The starting design is a 64-residue, three-helix minibinder that rests its helices and one loop against a RES domain-containing protein from Eubacteriales. All structures and binding effects here are model predictions, and experiments might show otherwise.

Target: MIGTNEAYLYHGSPVKTQVLKPNQAVDTAFKEGCQLAVYATSNKNMAICFALGCIPDDENYERTMMPEYGDKMVFKNCHPNYGGKGYLYCLDKNKFVHAMGSQWVCYEEVIPEEVIEINVDDYLDLCIIERE

Starting design: DMELFLKNLRRKLKKKGARTKEEAIEVGQAAIFQRFGSPNNVSPEAMAQIVAFMEDFLEEVRKQ

Predicted starting complex, target first:
């Protein structure tokens, strides 16, 4: 079990990277409405679930975290990347500004304080798989 | 694969009845978080593809 550190915020990804970069929509349609930022969450379990990946079964897929399920991610018509790896990035909270709820943002590149490689199969109890 | 993502995004845009940039951004942001966990997990090339797709969608709606 990965421990919690109050000095950290978390970013989960199925892809390994050395640096987290602000993403930018370069088109005028999104430029005014898109926030050029690195996104992080105080909800560690949410970040872990995003690190597990999402493999659509078809175009009707949905993936959502529902409060009534106790920090579990519901995969409808999709599944986590079974047998794969994901990455939990532990980020310095002092570099971020609180946005809304558990969401925090930093407008510059962020070098993670720690990168934890996780095995997807070790966290399947955080997943609820639903098929229609 | 971006094909399934874009098909899924089109369904969401149509279901919402998105007609403005603001509405499309709201739907697109939610779809990106749902599929990838964060915009930071989307490559610049894929993001450009998503943006172009949503612009094309809005132009189609405007011409109808």
């Amino acid at each position: 079990m990965i421990g919690t550190n109050e000095a950290y915020l978390y970013h989960g990804s199925p892809v390994k990277t050395q640096v987290l970069k602000p993403n930018q929509a370069v088109d005028t349609a999104f430029k005014e409405g898109c926030q050029l930022a690195v996104y992080a969450t105080s909800n560690k379990n949410m970040a872990i679930c995003f690190a597990l990946g999402c493999i659509p079964d078809d175009e009707n897929y949905e993936r959502t975290m529902m409060p009534e399920y106790g920090d579990k991610m519901v995969f409808k018509n999709c599944h986590p990347n079974y047998g794969g790896k994901g990455y939990l990035y532990c980020l310095d909270k002092n570099k971020f500004v609180h946005a809304m709820g558990s969401q925090w943002v930093c407008y510059e590149e962020v070098i993670p304080e720690e990168v934890i490689e996780i095995n997807v199969d070790d966290y399947l109890d955080l997943c609820i798989i639903e098929r229609e | 694969d971006m094909e399934l993502f874009l098909k899924n995004l089109r369904r969401k845009l149509k279901k919402k009845g998105a007609r403005t940039k603001e509405e499309a951004i709201e739907v697109g942001q939610a779809a990106i978080f749902q599929r990838f966990g964060s915009p930071n997990n989307v490559s610049p090339e894929a993001m450009a593809q998503i943006v172009a797709f949503m612009e094309d969608f809005l132009e189609e709606v405007r011409k109808q």

Helix 1 runs along target P56 to E62, and the end of helix 2 meets target C54 and R63. The following loop hydrogen-bonds around target H11, N23 and Y39, while helices 2 and 3 share target F30.

We begin with F5L/A24K. Binder F5, in helix 1, grazes target Y61, and A24, in helix 2, has no steady contact. We'd expect this variant to bind far more weakly than the start. It finds no reliable pose, perhaps because the binder's own packing suffers.

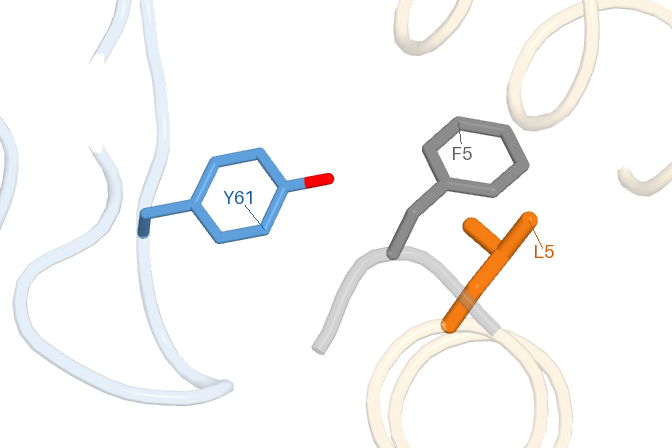
F5L overlaid on the earlier pose beside target Y61, with the old side chain gray, the new one orange and the target blue. Dashes in these pictures mark polar contacts in a single prediction; the description keeps to bonds found in a majority of the models.

R35L/M54L replaces a helix 2 arginine that lies on target C54, P56 and Y61 and hydrogen-bonds to the C54 backbone, plus a helix 3 methionine on target F30. The pair pushes predicted binding upward and becomes the parent sequence. L35 gives up that bond but keeps the packing, L54 only brushes target V26, and binder Q29 gains a bond to the V26 backbone. Leucine may suit the largely nonpolar patch at 35 by sparing the burial of a charge, though either edit could be responsible.

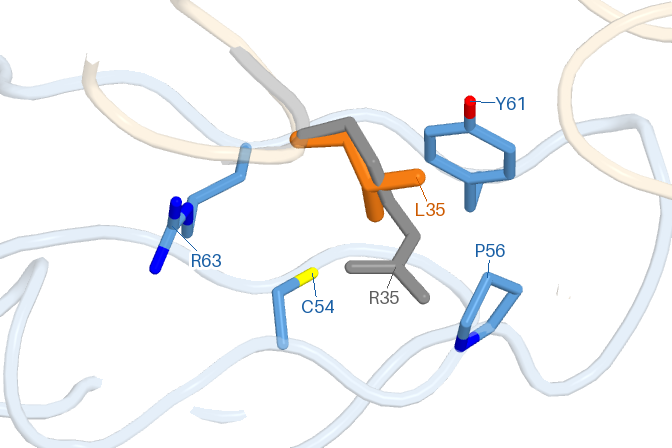
R35L among target C54, P56, Y61 and R63.

In F36W/P39V, binder F36 skims target R63, while the loop's P39 rests on target Y39 and bonds through its backbone to target N23. With these edits, the binder should fall far short of the parent sequence. W36 makes only glancing contacts, and V39 loses the N23 bond, suggesting that proline helps shape the loop.

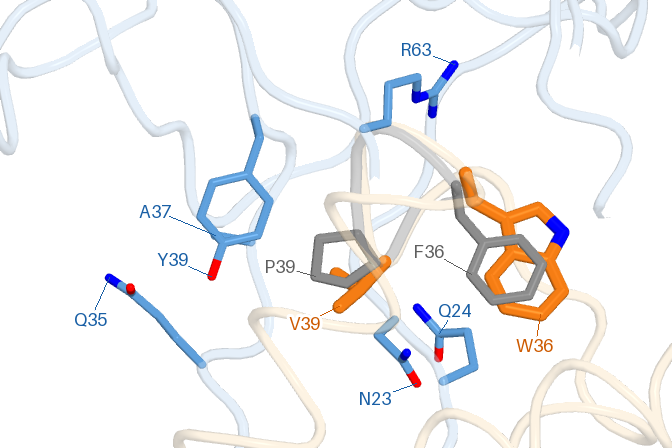
P39V and F36W near target N23, Y39 and R63.

I32N/N40H changes a helix 2 contact with target V26 and a loop asparagine that bonds to the backbone of target K21, A37 and Y39. We'd expect much weaker binding. No convincing pose emerges, plausibly because a histidine ring cannot reproduce the small amide's hydrogen bonds.

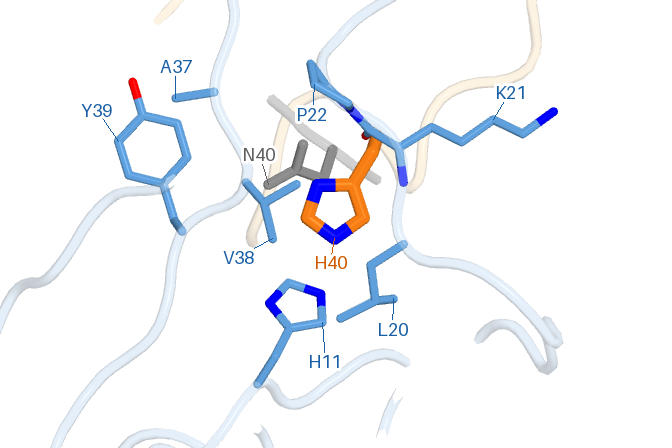
N40H with target H11, K21, A37, V38 and Y39.

I25G/Q29W alters helix 2 where I25 touches target V26, D27 and F30, and Q29 bonds to target V26. Predicted binding goes basically nowhere, so the parent sequence stays. W29 lies against target G33 and C34 and bonds to the backbone of target F30 and E32, while G25 retains little contact. Gain and loss may cancel.

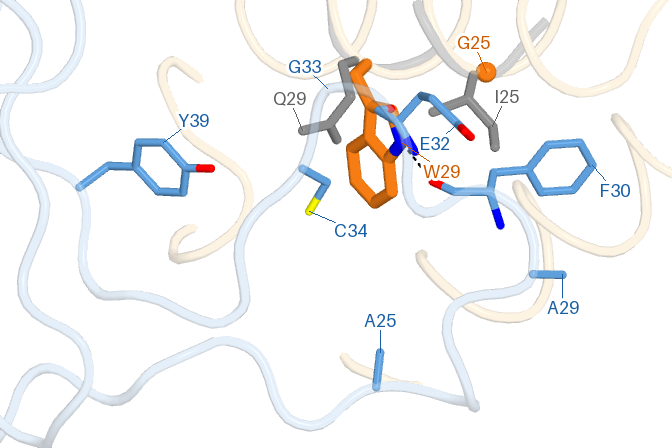
Q29W and I25G beside target F30, E32, G33 and C34.

Q34G/N40L edits the same loop asparagine and a helix 2 glutamine that bonds to target E62 and leans on R63. As long as both edits are included, the binder is predicted to trail the parent sequence badly. G34 keeps only its backbone bond to target R63, and L40 occupies its site without hydrogen bonds. Packing alone seems a poor substitute for these amides.

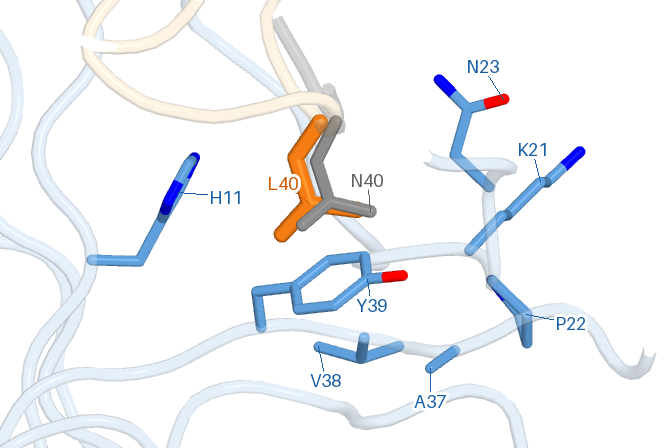
N40L among target H11, K21, A37, V38 and Y39.

Q34F/F36L again replaces the partner of target E62, along with the phenylalanine grazing target R63. Here we'd expect binding far below the parent sequence's. F34 loses glutamine's side-chain contacts and L36 remains peripheral, so the missing E62 bond is a reasonable suspect.

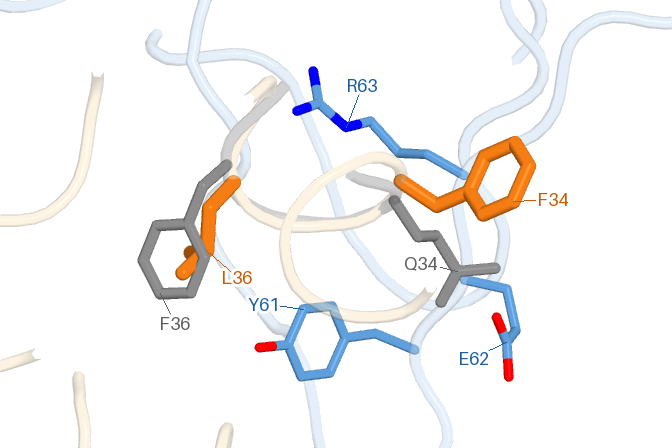
Q34F and F36L near target Y61, E62 and R63.

D1S/K15E/Q29F changes two binder residues without steady contacts, at the N-terminus and in helix 1, plus the glutamine on target V26. The edits move modelled binding up and are carried forward. F29 sits against target V26 and C34, S1 brushes target P56, and E15 stays free. An aromatic ring probably suits this surface, although the altered charges may also contribute.

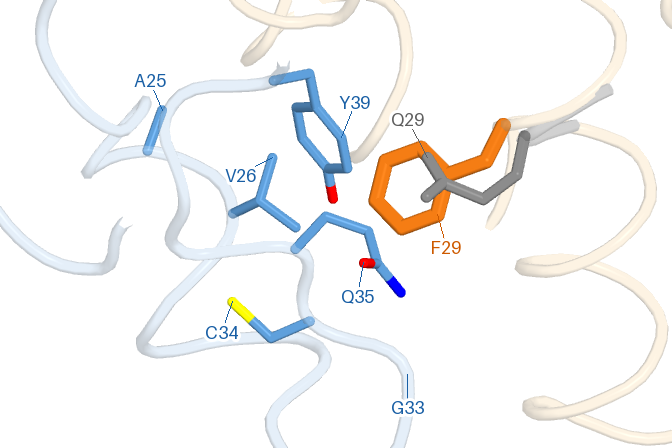
Q29F beside target V26, G33 and C34.

I32V/K63S edits helices 2 and 3 at positions that now make no steady target contact. With this pair, the binder is predicted to outbind the parent sequence, and it takes over that role. Neither new residue engages the target, so the contacts don't explain the gain.

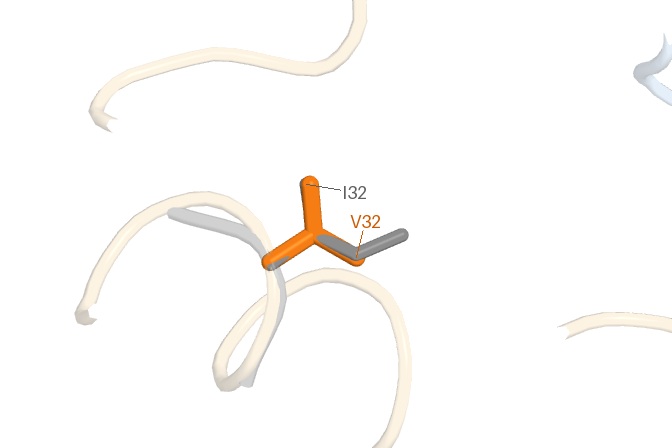
I32V, with no target residue close enough to draw.

In K21H/S38D/S43V, binder K21 in helix 2 lies on target F30, while the loop serines lightly touch target H11, Y39 and N23. We'd expect a large drop in binding. D38 gains a bond to target H11, but binder N40 and N41 lose packing and H21 leaves target F30. The new bond may come at the cost of the loop's fit.

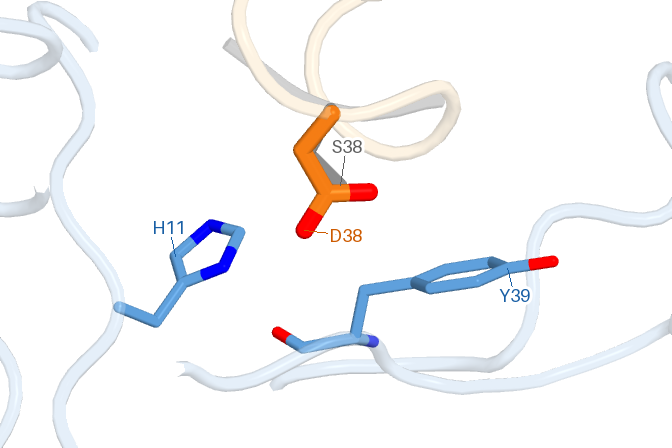
S38D with target H11 and Y39.

K7M/Q34M/L35F changes the binder's contacts with target E59, E62 and the C54 patch, respectively. Together they push predicted binding sharply downward. All three new residues still pack there, but M34 lacks the E62 hydrogen bond. That loss, or phenylalanine's bulk, could be the cause.

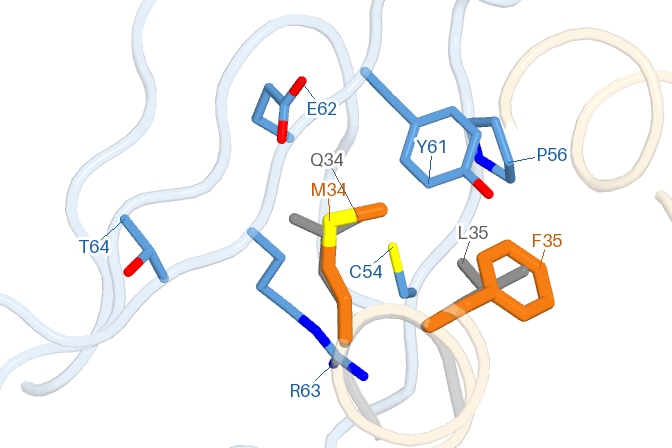
L35F and Q34M against target C54, P56, Y61, E62 and R63.

F36L/V42E replaces the light contact with target R63 and a loop valine whose backbone bonds to target N23. Carrying these, the binder should greatly underperform the parent sequence. There is no dependable pose to inspect, but both original side chains may help support the loop.

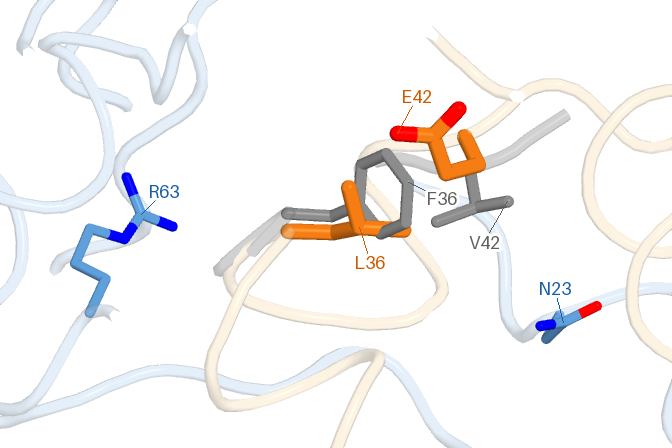
V42E and F36L near target N23 and R63.

L35Q/N41D/P44E changes the leucine on the target's C54 patch, a loop asparagine bonded to target H11, G12 and S13, and a helix 3 proline skimming target N23 and A25. We'd expect far weaker binding. Q35 adds bonds to target C54 and Y61 but leaves P56, D41 loses the G12 backbone bond, and E44 stays marginal. Aspartate's inability to donate a side-chain hydrogen bond may matter, as may polarity at 35.

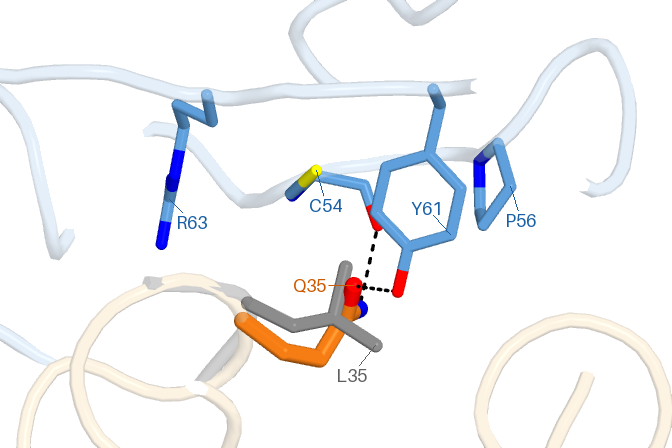
L35Q among target C54, P56, Y61 and R63.

N8H/Q34R/N41G replaces three binder amides: N8 in helix 1 bonds to the backbone of target E59 and Y61, Q34 to target E62, and N41 to target H11 through S13. Basically, this drives computed binding far down. No trustworthy pose remains, probably because several anchors change at once.

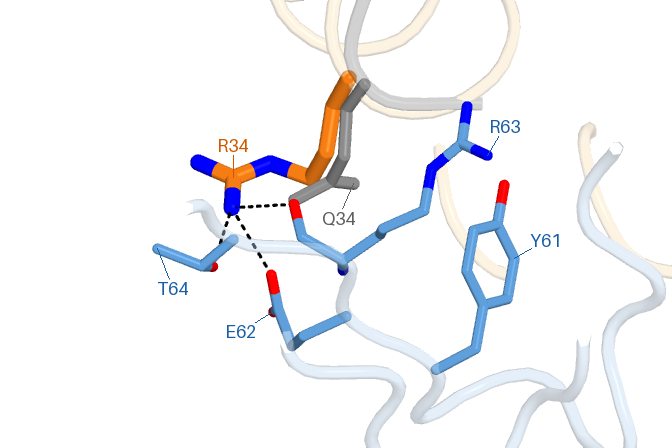
Q34R beside target Y61, E62, R63 and T64.

N8S/F33M edits that same helix 1 asparagine and the helix 2 ring resting on target Y39. With both included, the binder is predicted to lag far behind the parent sequence. S8 still touches target Y61 but loses the backbone bonds, and M33 leaves Y39. Serine is probably too short, and methionine may miss the aromatic fit.

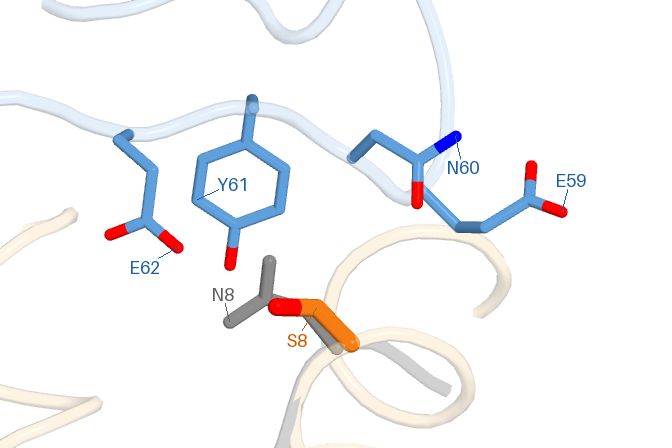
N8S near target E59, N60, Y61 and E62.

F29Q/L35G changes the binder residues covering target C34 and the C54 patch. We'd expect this variant to bind much more weakly than the parent sequence. Q29 bonds to target V26 and D27, while G35 hardly reaches the target. Lost nonpolar packing is the likely cost, and glycine may also loosen the helix.

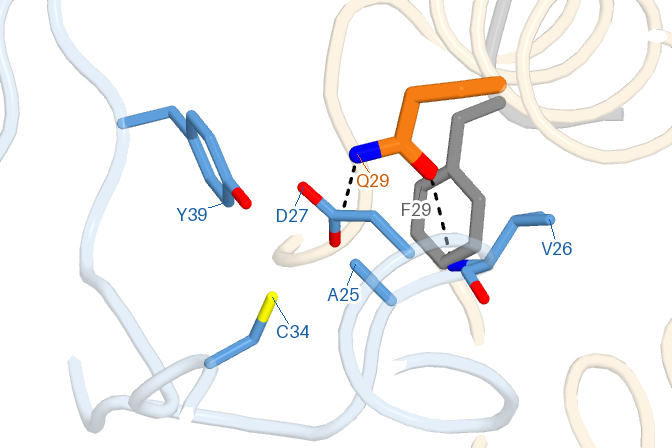
F29Q with target V26, D27 and C34.

The best design overall carries D1S/K15E/Q29F/I32V/R35L/M54L/K63S and is predicted to bind far better than the start, with a confidently modelled interface.

Final design: SMELFLKNLRRKLKEKGARTKEEAIEVGFAAVFQLFGSPNNVSPEAMAQIVAFLEDFLEEVRSQ

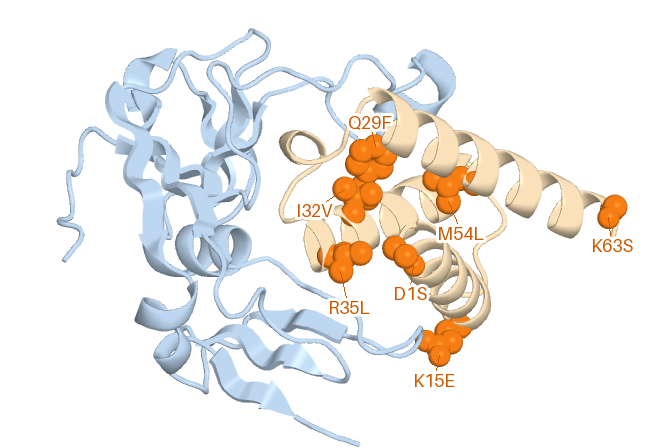
The final complex, with the target pale blue, the binder pale orange and side chains that differ from the start as orange spheres.

Because every edit came with others, preferences at single positions remain inferences. The predictions favor amides at the binder's polar anchors: N8 for the backbone of target E59 and Y61, Q34 for target E62, N40 for the backbone of target K21, A37 and Y39, and N41 for target H11 through S13. Around these they favor nonpolar packing, with leucine at 35 on target C54, P56 and Y61, phenylalanine at 29 on target C34, and phenylalanine at 33 on target Y39. They also favor keeping binder F36, P39 and V42 in and beside the loop. They disfavor trading the anchor amides for hydrophobic, charged or shorter residues, making position 35 aromatic, polar or glycine, and adding hydrogen bonds at the expense of the loop's existing fit.